# Side-chain replacements in a minibinder against a TraK domain

A tryptophan sits in a loop of the target, a TraK domain-containing protein from Enterobacteriaceae, next to a strand whose backbone is available for pairing. A 93-residue minibinder was modelled against this site. All structures were computed rather than measured, so every effect on binding is a prediction.

Target sequence: MPLIRLVSELSGTGEAARTWEESSPYEATLVSLSQHLLGGQLPSGWQAIPVTHEALNAPAGLSAVPERVWVGNHLKVVRYRVTNNTGMARNIAESDFWQSGIRGVLFGEASRQLMAGGALQVFIISSGGAADGQH

Starting binder: QLILDDLLALKPPLDGGASLVIFPPEEYEKELKEKKPIPVLKIEGKKPPTPEDVVKILKEVRKNPEIEIDEKTNTAIMKVKGYILTITLEPLN

Binder residues S19 to F23 paired with the target strand running from R103 to F107. The binder's F23 lay among target S95, W98 and I102 to V105, while its L20 and I22 rested on the target helix bearing Y26, E27, L30 and V31. Each trial made two replacements in the running best, initially this design.

## Trial 1: A18→G and I67→V

Both binder residues lay in loops: A18 rested against target L38, and I67 made no lasting target contact. Computed binding was essentially unchanged. G18 only grazed L38 and its neighbours at the site, and V67 stayed clear, suggesting that the alanine's methyl group contributed little.

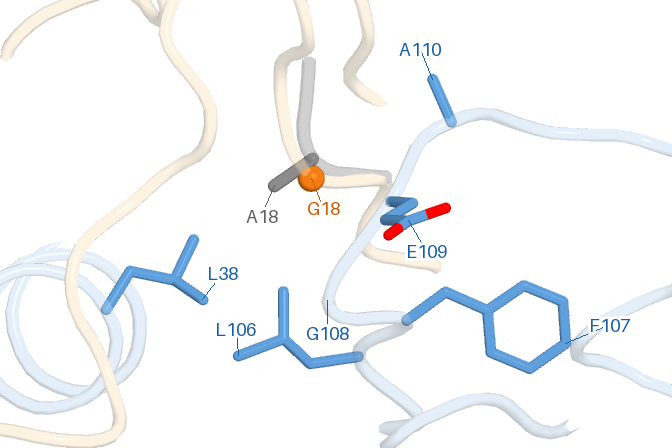
A18→G near target L38 and L106 to A110, with the old side chain gray, the new one orange and target residues blue. Here and below, any dashes link polar atoms that lie close in one sampled model; only those that persist from model to model count as bonds in the text.

## Trial 2: D5→H and E26→K

In the binder's loops, D5 was free of the target and E26 brushed target R103. The pair ranked about the same. H5 remained free, and K26 skimmed R103 and the target's tail, probably too loosely for the charge reversal to matter.

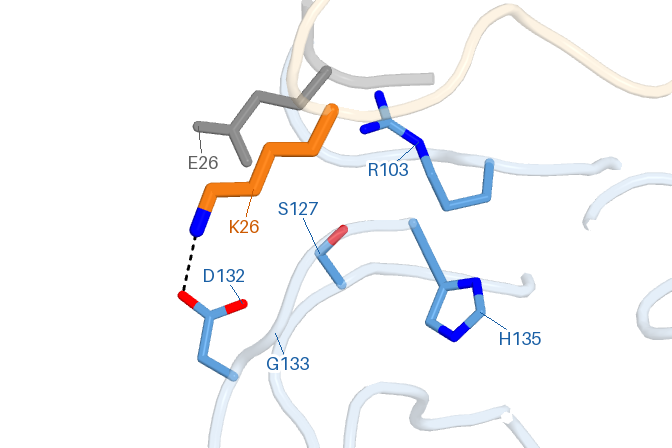
E26→K with target R103, D132, G133 and H135.

## Trial 3: D15→E and L92→S

Neither binder loop residue had a steady partner on the target. Predicted binding held level. E15 and S92 found none either, as befits peripheral positions.

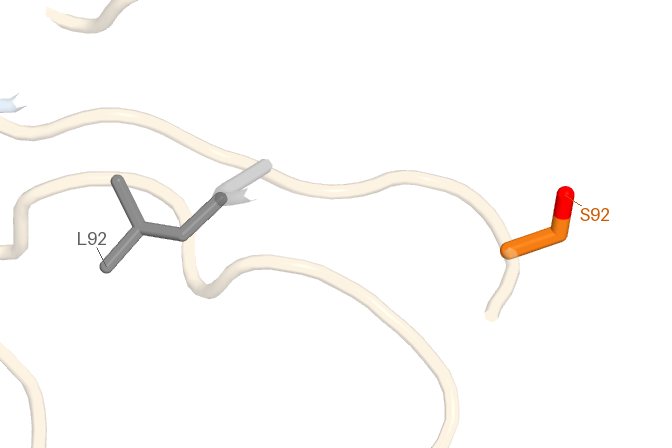
L92→S, with the old binder laid onto the new pose and no target residue close enough to draw.

## Trial 4: L10→V and V21→T

Binder strand residue L10 grazed target L37; V21, in the pairing strand, lay against target E94 and hydrogen-bonded to V105 through the backbone. The modelled interface fared much as before. V10 reached target F123, while T21, branched like valine and similar in size, kept the old contacts.

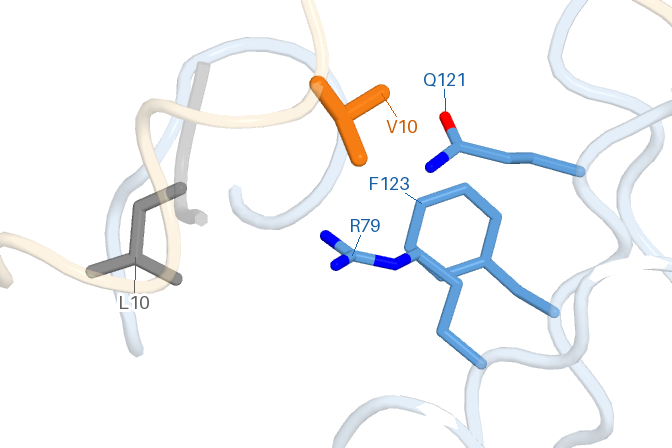
L10→V near target R79, Q121 and F123, with the old binder superposed.

## Trial 5: P12→W and E29→N

The binder's loop residue P12 touched target L38. Its helical E29 hydrogen-bonded to target S100 and G101 and formed a salt bridge with R103. The ranking hardly moved. W12 still met L38, but the shorter, neutral N29 lost its partners, so that polar network appeared dispensable here.

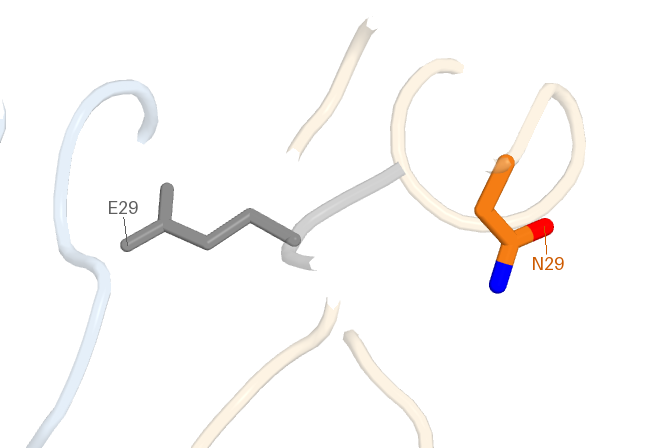
E29→N, with the old binder superposed and no target residue within drawing range.

## Trial 6: E44→Y and R62→K

Binder E44, on a strand, formed a salt bridge with target R112, and helical R62 just reached target E27. Computed binding stayed put. Y44 merely brushed R112 and K62 had no steady contact. The lost bridge may have been worth little because water competes for exposed charges.

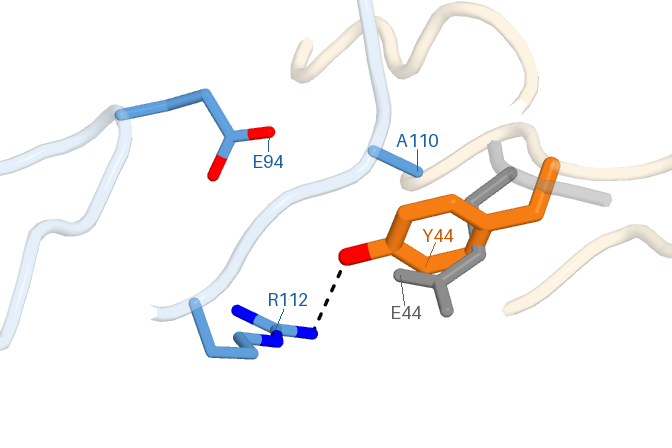
E44→Y with target E94, A110 and R112.

## Trial 7: A9→E and L14→M

Binder strand residue A9 had no regular target contact, and loop residue L14 skimmed target L38 and G108. The design ranked level with the running best. E9 gained a salt bridge to target R68 and a backbone hydrogen bond to R79, while M14 stood clear. Extra polar contacts thus brought no evident benefit.

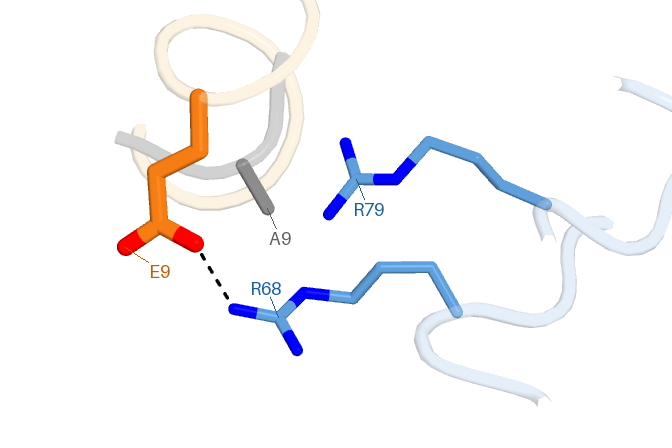
A9→E with target R68 and R79.

## Trial 8: D15→E and P51→L

D15 occupied a free binder loop, and P51, in the binder's second helix, rested on target S32. Predicted binding was about the same. E15 stayed free and L51 only grazed target A28, S32 and Q35, apparently finding no pocket for its bulk. The starting design remained the running best.

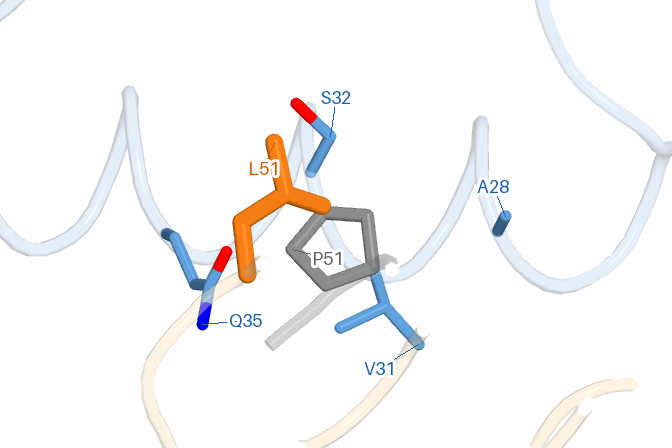
P51→L with target A28, V31, S32 and Q35.

## Trial 9: V21→M and K56→E

Binder V21 lay against target E94 and paired with V105, whereas helical K56 had no steady target contact. The replacements were predicted to boost binding greatly, and both were carried forward.

M21 kept its predecessor's contacts and extended to target S95; E56 stayed clear. The pose shifted, bringing binder L10 against target E27 and binder K11 into a salt bridge with E94, while the binder's D6 and K42 lost their bridges. Methionine's long, flexible side chain may have seated the strand better, reaching where valine and threonine could not, although its effect was not separated from that of K56→E.

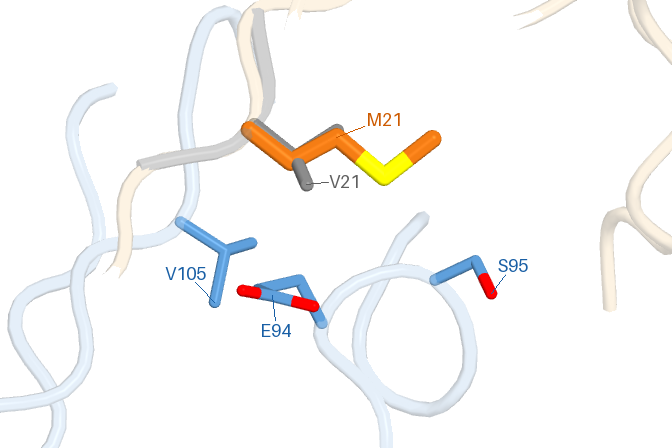
V21→M with target E94, S95 and V105.

## Trial 10: I3→S and M78→G

Neither I3, in a binder loop, nor M78, in a binder strand, had a lasting target contact. Computed binding went down sharply. The new residues made none either, but the L10 and K11 contacts just gained disappeared. Removing hydrophobic side chains and placing flexible glycine in a strand may have loosened the binder's fold.

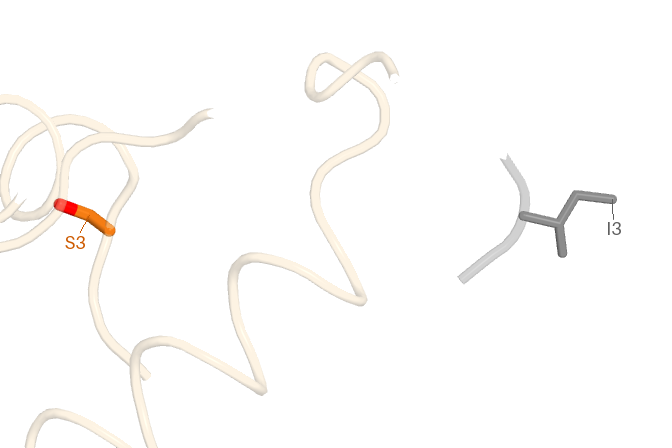
I3→S, with the old binder superposed and no target residue near enough to show.

## Trial 11: K33→E and P48→L

K33, in the binder's first helix, brushed target W98 and S100; loop residue P48 had no steady partner. The modelled interface deteriorated badly. E33 made no lasting contact, while L48 settled against target S34, Q35 and L38. The binder lost its L10 and K11 contacts and the backbone bond from G17 to target A110. The leucine may have won its contacts by disturbing the fit elsewhere.

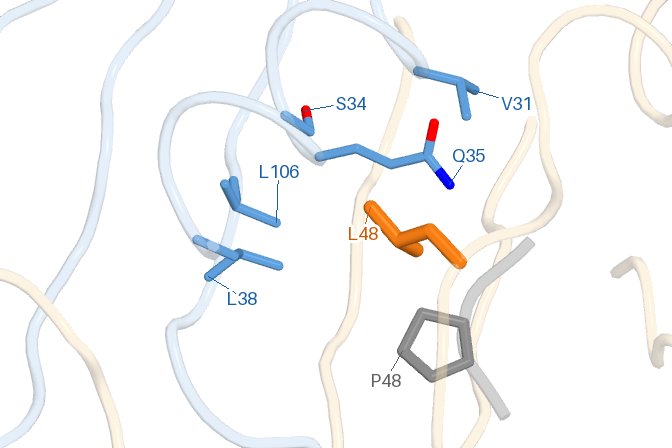
P48→L near target V31, S34, Q35 and L38, with the old binder superposed.

## Trial 12: K33→E and N64→I

Binder K33 again started at the fringe of target W98 and S100, and loop residue N64 was away from the interface. This pair was predicted to strengthen binding and joined the running best.

E33 now lay against W98, I64 stayed clear, and binder P24 gained a backbone hydrogen bond to target Y26. Glutamate may suit a surface near target R103, but its contrasting fortunes show that the accompanying replacement mattered. The comparison cast suspicion on P48→L in trial 11 without establishing which replacement helped here.

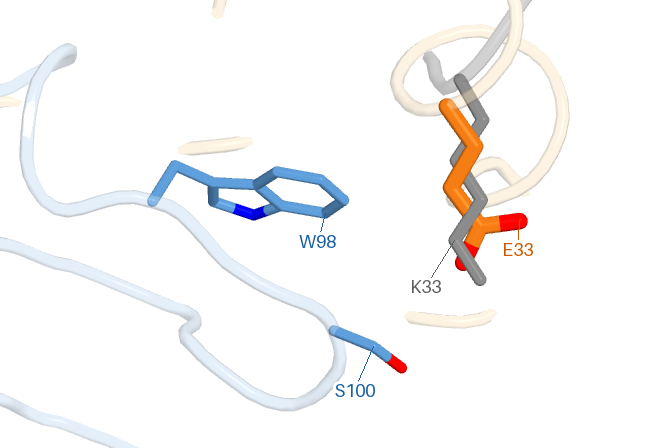
K33→E with target W98 and S100.

## Trial 13: V55→A and L58→A

On the binder's second helix, V55 touched target P25 and L58 touched target E27. The design ranked far worse. A55 lost contact, A58 met target A28 instead, and the pose shifted, parting binder L10 from E27. Shrinking both side chains probably removed support against the target helix.

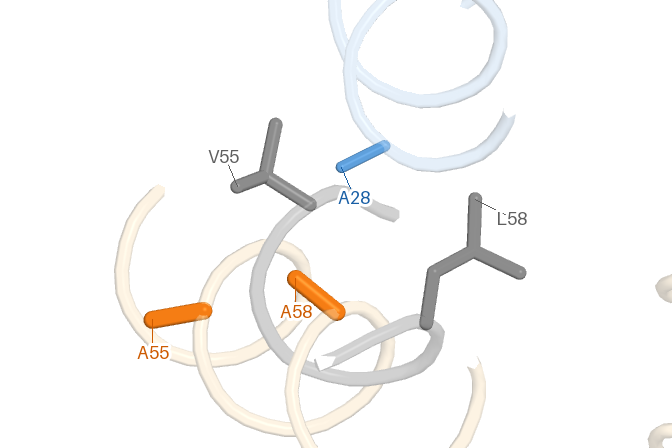
V55→A and L58→A near target A28, with the old binder superposed.

## Trial 14: P37→I and E90→K

Binder loop residue P37 and strand residue E90 both lacked steady target contacts. Their replacement was predicted to diminish binding. Neither newcomer engaged the target, yet binder I22 lost target E27 and binder F23 lost I102. The cause was probably indirect, perhaps a loop deprived of proline's rigidity.

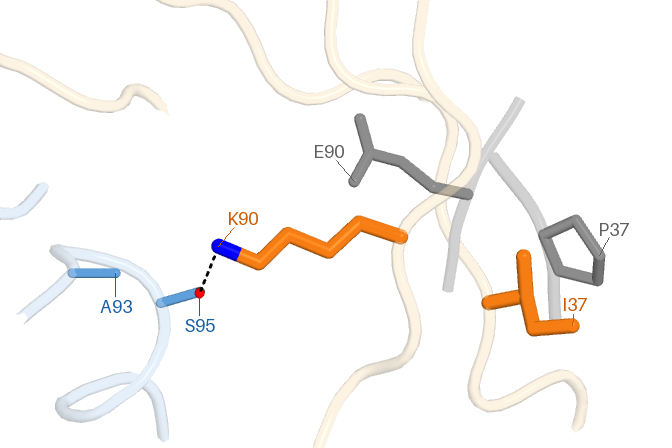
P37→I and E90→K with target A93 and S95.

## Trial 15: V55→A and E90→K

Binder V55 rested on target P25, and E90 had no partner. Computed binding barely changed. A55 still reached P25 and K90 stayed free. Tolerance of this pair pointed to L58→A and P37→I, alone or with their companions, as the likelier causes of the preceding two losses.

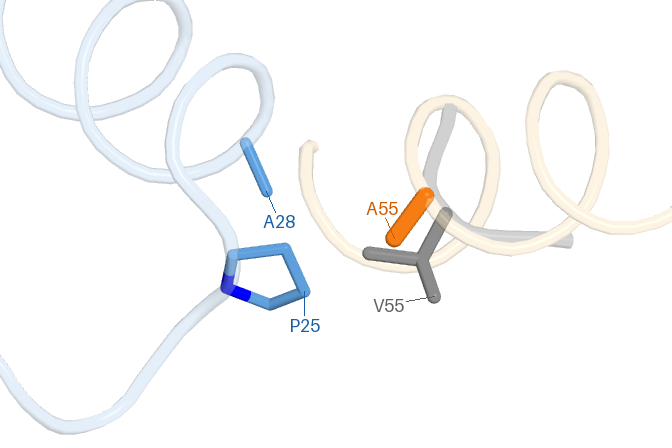
V55→A with target P25 and A28.

## Trial 16: L32→I and P91→K

The binder's helical L32 leaned on target W98, while loop residue P91 had no lasting contact. The modelled interface was comparable. I32 offered the indole ring a similar hydrocarbon surface, and K91 remained unengaged.

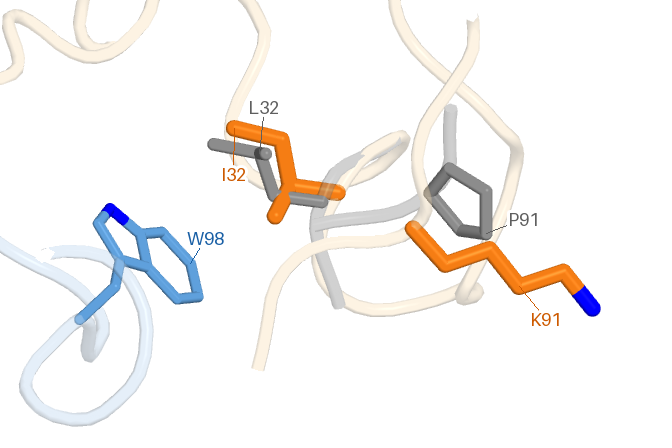
L32→I and P91→K with target W98.

## Trial 17: F23→V and L58→R

Binder F23 filled the space beside target W98 and bonded through its backbone to Y26 and R103; L58 lay against target E27. The pair was predicted to weaken binding severely. No reliable pose emerged, so new contacts could not be assigned. Losing both the central ring and a supporting leucine plausibly undid the fit.

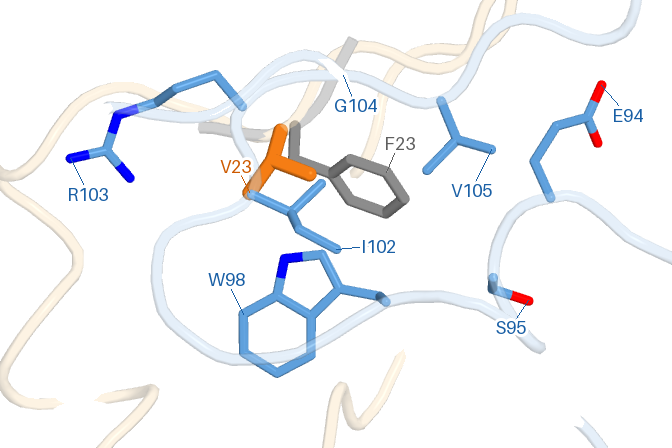
F23→V with target S95, W98 and I102 to V105.

## Trial 18: F23→V and P25→V

Binder F23 held the same position beside target W98, and loop residue P25 rested on target Y26. Computed binding went down. V25 still touched Y26, and V23 kept the backbone bonds and its packing with W98 and R103, but lost S95, I102, G104 and V105. Both losses involving F23→V suggested that valine was too small, though it was never tried alone.

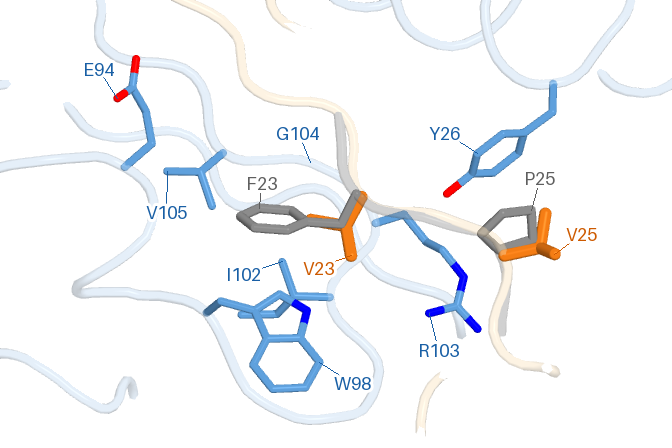
F23→V and P25→V with target Y26, W98 and I102 to V105.

## What this target wants from a binder

The best design came from trial 12 and carried V21→M, K33→E, K56→E and N64→I. It ranked far better than the start, with a confidently predicted interface.

Final binder: QLILDDLLALKPPLDGGASLMIFPPEEYEKELEEKKPIPVLKIEGKKPPTPEDVVEILKEVRKIPEIEIDEKTNTAIMKVKGYILTITLEPLN

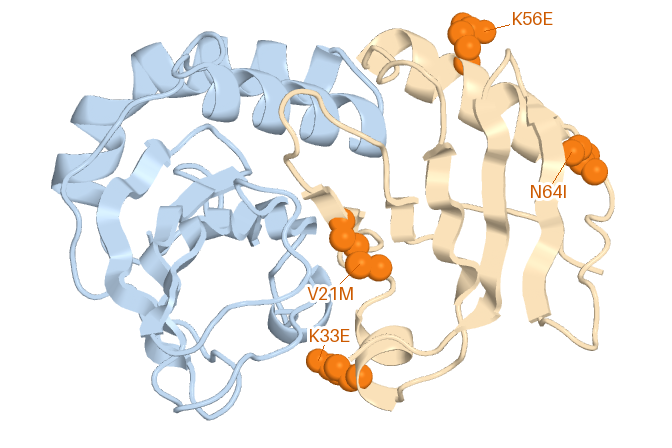
The final complex, with the target pale blue, the binder pale orange and side chains that differ from the start as orange spheres.

The predictions favor a binder strand, positions 19 to 23, paired with target R103 to F107. They favor a large aromatic side chain at binder position 23, beside target W98, and a long, flexible one such as methionine at 21, reaching target E94 and S95. The binder's hydrophobic L20, I22 and L58 covered the target helix, although only L58 was varied. Beside W98, leucine or isoleucine served at binder position 32, and glutamate at 33 accompanied a gain when paired with I64.

Peripheral salt bridges offered little predicted advantage. The predictions argue against shrinking binder F23 or L58, replacing the loop prolines P37 and P48 with bulky aliphatic residues, or stripping I3 and M78, which may support the fold. Because every replacement came with another, each of these preferences remains an inference.